# Side chains at the interface of a minibinder and a Streptomyces isomerase

The starting design is a 77-residue minibinder that lays its second and third helices against a loop-rich face of the target, N-(5'-phosphoribosyl)anthranilate isomerase from Streptomyces. All structures and outcomes here come from computation, with none measured by experiment.

Target sequence: MWLKVCGLTRTSEIRLLSSSPVTTVGLWYGVPDGKADLTRDELTTLAGLALERGLEPVLVTLLDDPEQLRDAVRASGVRRVQLHGYTTPRQVAAVRAALPDVVLLKVLHVRRGKVLEKPFVTAFERAGTDLFLFDSVGDDGRIGSTGKPLDPAALAPVLDTVRIPFLLAGGLTAGAAKEHGAALRHDGFLGIDVDSGARRPDGTLAPLIVDGIRHAWSEELRRRREELRHAVAVS

Starting binder sequence: FDENRKYTKKEVHDIAKEEGERLGASPKVQRKLEAAILELLGYLPDDADDDDDLVFAFVGNFLEQILKQRIALDNAQ

A model of the two together, with the target as the first chain:
Amino acid sequence: MWLKVCGLTRTSEIRLLSSSPVTTVGLWYGVPDGKADLTRDELTTLAGLALERGLEPVLVTLLDDPEQLRDAVRASGVRRVQLHGYTTPRQVAAVRAALPDVVLLKVLHVRRGKVLEKPFVTAFERAGTDLFLFDSVGDDGRIGSTGKPLDPAALAPVLDTVRIPFLLAGGLTAGAAKEHGAALRHDGFLGIDVDSGARRPDGTLAPLIVDGIRHAWSEELRRRREELRHAVAVS
Amino acid sequence: FDENRKYTKKEVHDIAKEEGERLGASPKVQRKLEAAILELLGYLPDDADDDDDLVFAFVGNFLEQILKQRIALDNAQ
Repeated sequence: MWLKVCGLTRTSEIRLLSSSPVTTVGLWYGVPDGKADLTRDELTTLAGLALERGLEPVLVTLLDDPEQLRDAVRASGVRRVQLHGYTTPRQVAAVRAALPDVVLLKVLHVRRGKVLEKPFVTAFERAGTDLFLFDSVGDDGRIGSTGKPLDPAALAPVLDTVRIPFLLAGGLTAGAAKEHGAALRHDGFLGIDVDSGARRPDGTLAPLIVDGIRHAWSEELRRRREELRHAVAVS
Repeated sequence: FDENRKYTKKEVHDIAKEEGERLGASPKVQRKLEAAILELLGYLPDDADDDDDLVFAFVGNFLEQILKQRIALDNAQ
């Protein structure tokens, strides 16, 4: 199971996570007014350190211009790009054409009980998206670390359409795993993304919280797959 | 866009364009909005059956988020 920790801004955070069961780290670039937005030099430094420590960096961005994204990828050496903005399938295709070798993640926005991009899931897949990330959006429309819990009922109508792997994001805690049974039983479930949920109230990363989240979600995943295996055997 | 109301493709197009004008979108942003409107509506059938009548409200809401984000990015440039 993948565990992504998002919004890193310090080399100390990367060192802290390199002994944790974390797959990837999210580094923000091109996120105007974003609390964790990085300069190009900060992105390059943190991405380089992450790779040295066996953590895969993900460039998290609101940018949709293929040339700006190509320049940032070349400068930083990241191999994964997360398009967190409200983009169209054609814009995704343009980014895919400019960056044929990256792993391309497209965020699907969950707001007011619904996945906003629901009618376009197949079009995003055809455009060259490698992974989806379902992320909750606050009532004010802000993207990223709002802390608002992802609504499992909003995902259910979309999951039958999804044919590529996906991550869950948005206010996820250790306790939330029990609420996401439908996603955990889906063959495409790859893992989760956490930001505020991996942090103490003062905003600092907490390895014990990270370990607790990993354990809870991995255990619930195992339990849900046992249930599916039993149900198939009885049919 | 009211998710409990039926909209036609024409209504989605016209309302989204009016919103762009109301928010003072630059000519560049207005051209990008028009392209997004045509693209997204083009993925949908011309006729929605009774079960799909609300899909155009979802498209309208998505277009509004695209518009607001594009304006915000242009102001940051």

Binder helix 2 sits against target Thr88, Pro89, Arg90 and Phe120. Helix 3 runs from the target's Lys114 to Phe120 loop, across Tyr86, and out to Asp64 and Pro32. Each variant is built on the best design so far, called the reference, and compared with it. Edits always refer to the binder.

## Around target Phe120

The first edit is p.Leu40Ser, at a helix 2 leucine that rests against target Thr88 and Phe120. Relative to the reference, it is predicted to bind far worse. The variant has no reliable modelled placement on the target. Serine is small and polar, so it probably leaves a gap where leucine covers the aromatic ring.

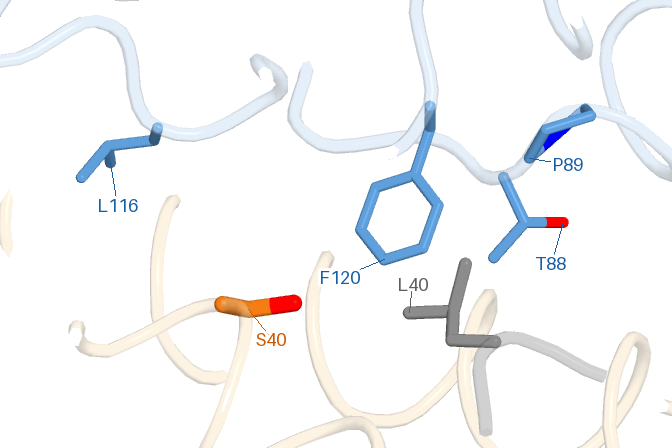
The p.Leu40Ser edit, laid onto the reference pose near Thr88 and Phe120, with the old side chain gray, the new one orange and target residues blue. Dashes in these pictures mark polar contacts in a single prediction; only those that persist from model to model count as bonds in the text.

Next, p.Leu40Tyr puts an aromatic ring in place of that same leucine beside target Thr88 and Phe120. Predicted recognition of the target is much poorer. Tyrosine keeps both partners and hydrogen-bonds to the backbone of target Thr87, but the binder shifts and its Val59 leaves Phe120, while new contacts form elsewhere. Taken with serine, this suggests that the site needs a hydrophobic side chain of about leucine's size.

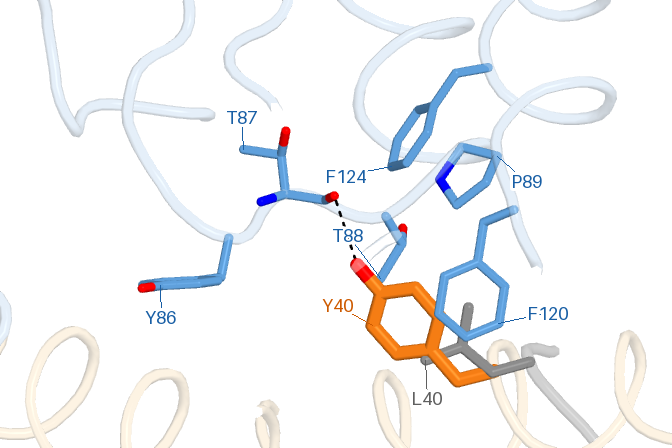
The p.Leu40Tyr edit with target Thr87, Thr88 and Phe120.

One turn along, p.Tyr43Arg replaces a tyrosine lying against target Pro89, Phe120 and Ala123. The edit is predicted to improve binding, and this variant becomes the reference. Arginine keeps all three partners, and binder Leu44 now reaches Phe120 too. No salt bridge appears, so the likelier benefit is a flexible chain that covers the patch while letting its neighbour approach.

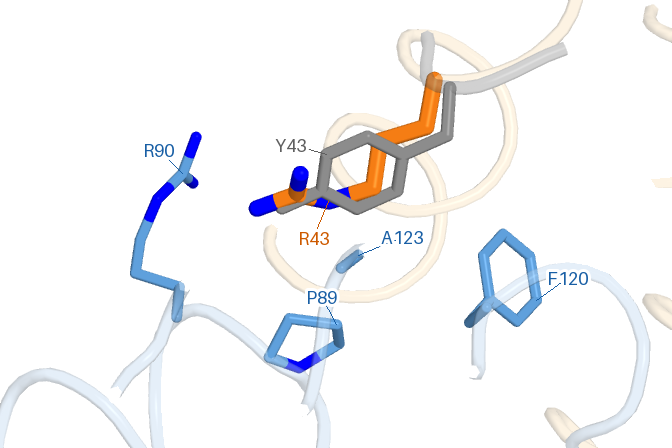
The p.Tyr43Arg edit with target Pro89, Phe120 and Ala123.

On helix 3, p.Phe62His alters a ring that touches target Tyr86, Glu117 and Phe120. Compared with the reference, it is expected to bind far worse. Histidine finds no lasting partner, the binder moves, and its Val55 and Val59 lose target Pro119 and Phe120. A smaller, more polar ring seems a poor substitute among these aromatic side chains.

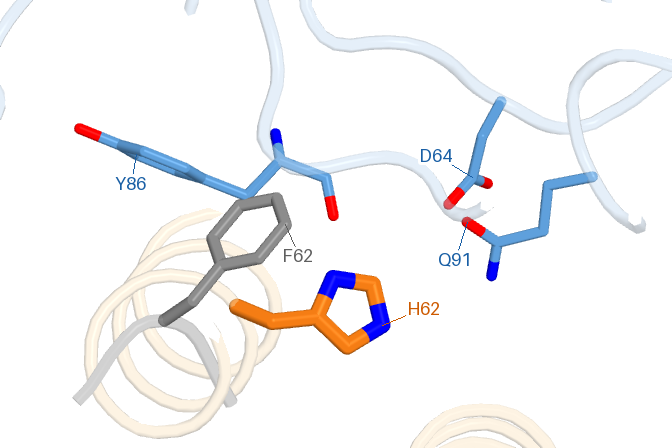
The p.Phe62His edit, with the old binder laid onto the new pose, and target Asp64, Tyr86 and Gln91.

The next variant combines p.Leu40Glu and p.Leu44Phe. Both leucines touch target Phe120, and Leu40 also meets Thr88. Modelled recognition is much poorer, and no dependable pose emerges. Burying a carboxylate at position 40 would be costly, which fits the earlier edits there, but the two changes cannot be separated.

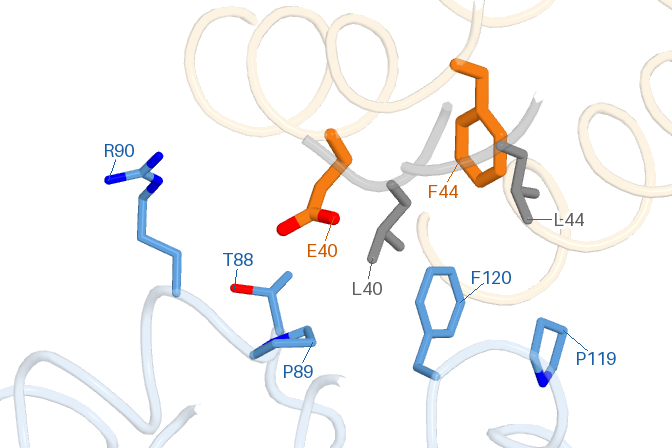
The p.Leu40Glu and p.Leu44Phe edits with target Thr88, Pro119 and Phe120.

## The target's Thr88 to Arg90 stretch

Binder Glu39 lies against target Thr88 and Arg90, hydrogen-bonding to the threonine and to the arginine's backbone. Changing it with p.Glu39Met is predicted to impair binding severely. The binder has no convincing placement. Methionine offers similar length without the carboxylate, so the hydrogen bonds are probably what matters. A negative charge also suits this spot at the start of a target helix, where backbone NH groups tend to be exposed.

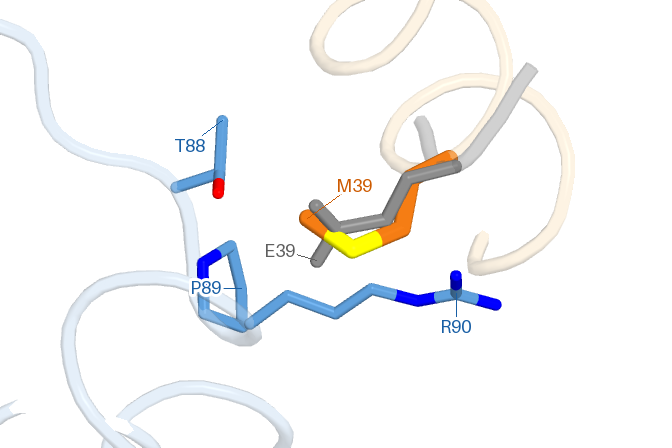
The p.Glu39Met edit with target Thr88, Pro89 and Arg90.

Another variant pairs p.Glu39Arg, at that hydrogen-bonding glutamate, with p.Arg43Tyr, which restores the original residue over target Pro89, Phe120 and Ala123. Against the reference, it is predicted to bind far worse. Its pose is unresolved. Arginine cannot accept glutamate's hydrogen bonds and would bring positive charge near target Arg90, though the reversion at 43 may also contribute.

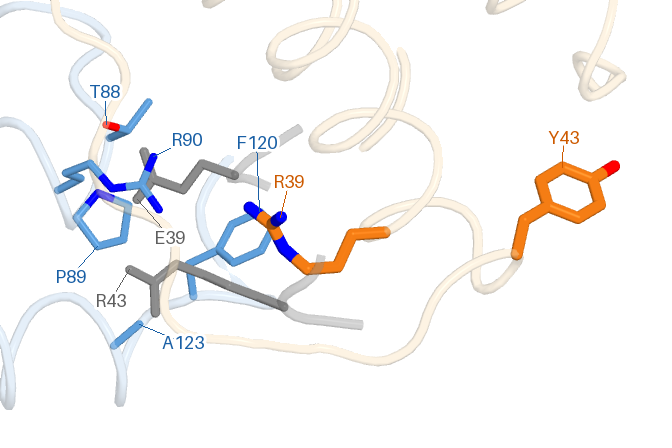
The p.Glu39Arg and p.Arg43Tyr edits, laid onto the reference pose, with target Thr88, Arg90 and Phe120.

## Along binder helix 3

With p.Phe58Val, the binder gives up a ring that contacts target Lys114 and Leu116. Computed recognition is much poorer. Valine touches target Phe120 instead, and binder Val55 loses Pro119. The short, nonpolar side chain apparently has no way to engage the Lys114 side of the loop.

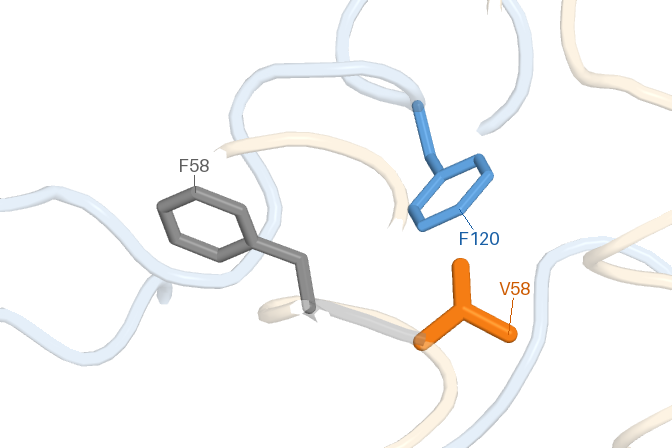
The p.Phe58Val edit, with the old binder laid onto the new pose, and target Phe120.

Further along, p.Arg70Gln removes an arginine that forms a salt bridge with target Asp64. The edit is predicted to improve binding and is carried forward. Glutamine holds the same aspartate through a hydrogen bond. The contacts do not explain the gain, but a neutral donor appears sufficient here.

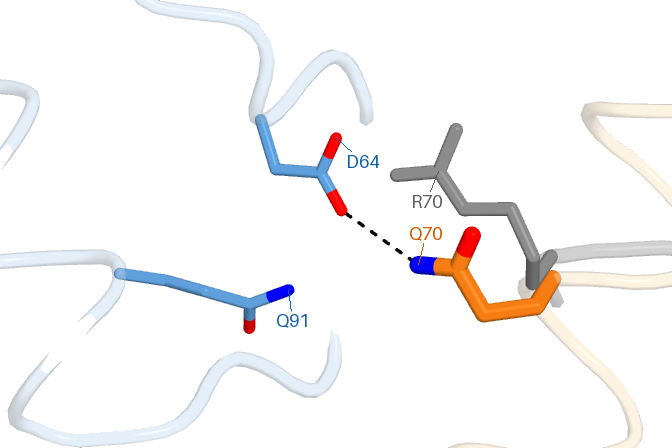
The p.Arg70Gln edit with target Asp64 and Gln91.

Now p.Phe58Thr and p.Gln65Leu arrive together, replacing a ring against target Lys114 and a glutamine against target Tyr86. Relative to the reference, the pair is expected to bind better, and both edits stay. Thr58 hydrogen-bonds to Lys114 and touches Leu116, while Leu65 covers Tyr86 and reaches target Gly141. Binder Glu3 loses a salt bridge to Lys114, and Phe62 loses contact with Phe120. Threonine is about valine's size, so its hydroxyl may be what lets it engage the loop, but the gain could equally come from leucine's nonpolar packing.

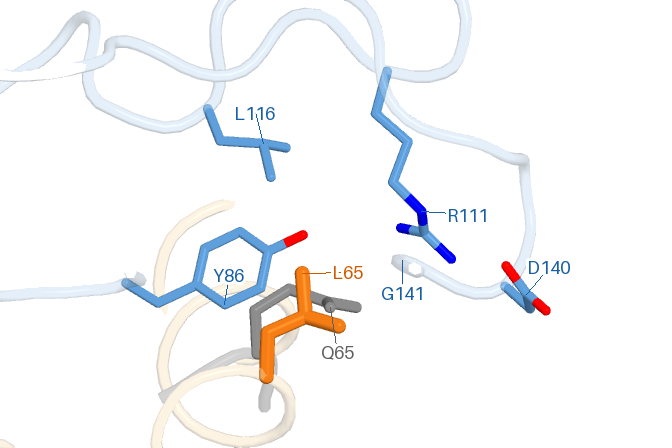
The p.Gln65Leu edit with target Tyr86, Leu116 and Gly141.

## Beside target Arg90 and Lys114

The following variant carries p.Glu39Trp and p.Thr58Lys. The glutamate hydrogen-bonds at target Thr88 and Arg90, and the threonine bonds to target Lys114 and touches Leu116. Predicted recognition is much poorer. Tryptophan spreads over target Pro89, Arg90, Phe120 and Ala123, while binder Arg43 loses all its partners, and Lys58 sits close to the like-charged Lys114. Lost hydrogen bonds, displacement and repulsion are all plausible causes.

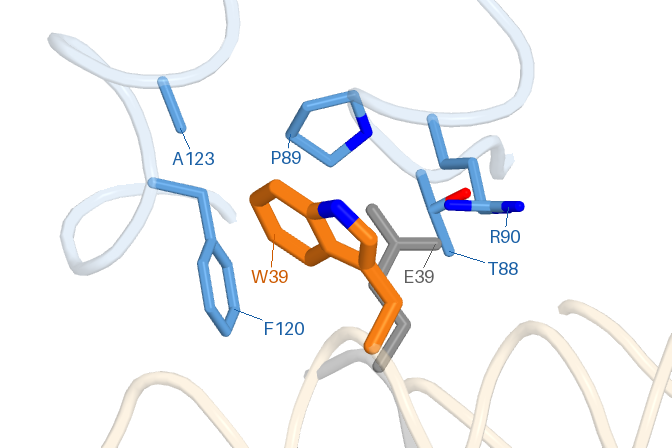
The p.Glu39Trp edit with target Pro89, Arg90, Phe120 and Ala123.

Then p.Glu39Arg is tried alone, again replacing the glutamate bonded to target Thr88 and the Arg90 backbone. It is predicted to impair binding severely, leaving no trustworthy pose. Because binder Arg43 is retained this time, the edit at 39 is enough to cause the drop. The neutral methionine also fares badly, so losing the carboxylate is a likelier common cause than repulsion.

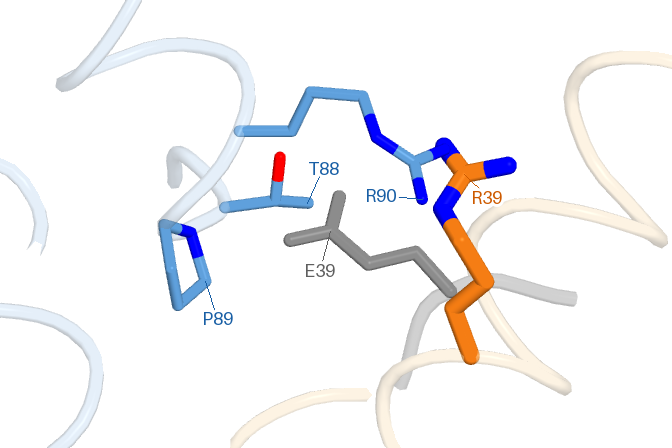
The p.Glu39Arg edit, laid onto the reference pose, with target Thr88, Pro89 and Arg90.

## The rim and the aromatic contacts

Near the binder's C terminus, p.Ala76Trp enlarges an alanine that touches target Pro32. It is expected to bind about as well as the reference, which stays unchanged. Tryptophan keeps Pro32, adds target Tyr29, Gly30 and Leu63, and hydrogen-bonds to target Asp37. The rim evidently has room for it, though the contacts leave the lack of benefit unexplained.

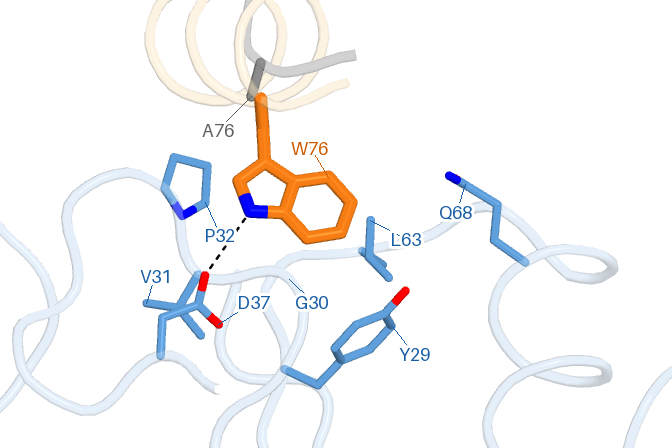
The p.Ala76Trp edit with target Tyr29, Pro32, Asp37 and Leu63.

At the other end, p.Glu3Gln neutralizes a loop residue that only grazes target Arg111, Arg112 and Lys114. Modelled recognition is intact but no better, so the edit is not kept. Glutamine settles against Arg112, and binder Leu65 picks up Arg111. The charge was probably too loosely engaged to matter.

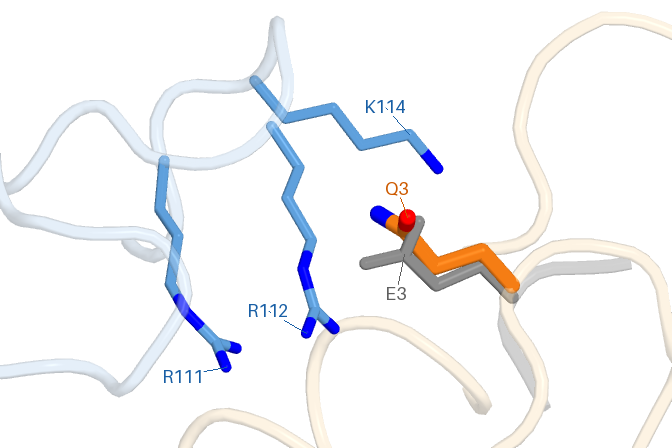
The p.Glu3Gln edit with target Arg111, Arg112 and Lys114.

The edit p.Val59Ile adds one carbon to a valine resting on target Phe120. It is predicted to make little difference to binding, and the reference stands. Isoleucine keeps Phe120, while binder Val55 loses target Pro119. Either branched hydrophobic side chain seems adequate.

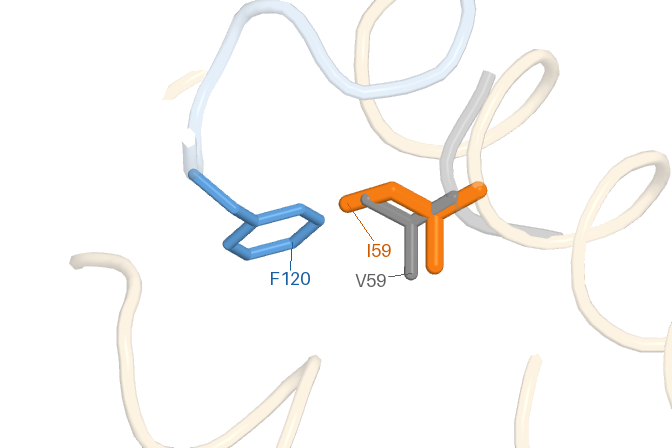
The p.Val59Ile edit with target Phe120.

With p.Leu65His, a polar ring replaces the leucine on target Tyr86 and Gly141. Relative to the reference, predicted binding is about the same, and leucine stays. Histidine touches target Tyr86, Arg111 and Leu116. Binder Phe62 regains Phe120, while Thr58 reaches Pro119 and loses its hydrogen bond to Lys114. These changes may offset one another, and they suggest that neither Leu65 nor that hydrogen bond is indispensable.

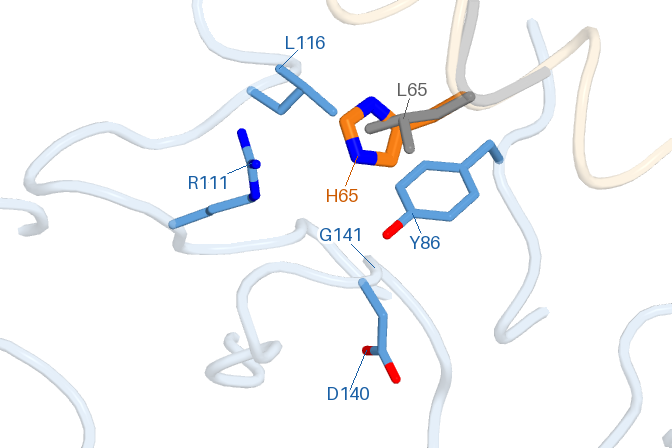
The p.Leu65His edit with target Tyr86, Arg111 and Leu116.

## The whole interface

The best design carries p.Tyr43Arg, p.Phe58Thr, p.Gln65Leu and p.Arg70Gln. It is predicted to bind far better than the starting design, and its interface is modelled with confidence.

Final binder sequence: FDENRKYTKKEVHDIAKEEGERLGASPKVQRKLEAAILELLGRLPDDADDDDDLVFATVGNFLELILKQQIALDNAQ

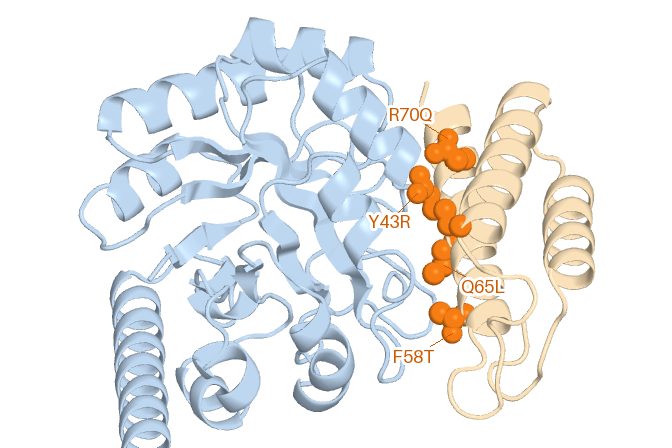
The final complex, with the target pale blue, the binder pale orange and the side chains that differ from the start as orange spheres.

The predictions favor a binder that hydrogen-bonds to the target's Thr88 and Arg90 backbone and covers its Phe120 and Tyr86 with well-fitted nonpolar side chains. On the binder, that means glutamate at 39, leucine at 40 and phenylalanine at 62, with valine or isoleucine at 59. Around that core they favor arginine over tyrosine at 43, glutamine over arginine at 70, and threonine at 58 together with leucine or histidine at 65. Binder positions 3 and 76 tolerate the edits tried, without predicted gain.

The models argue against giving up the carboxylate at 39, putting a small polar or bulky aromatic residue at 40, or using histidine at 62 or valine at 58. Positive charge beside target Lys114 is also suspect, although it appears only alongside another edit.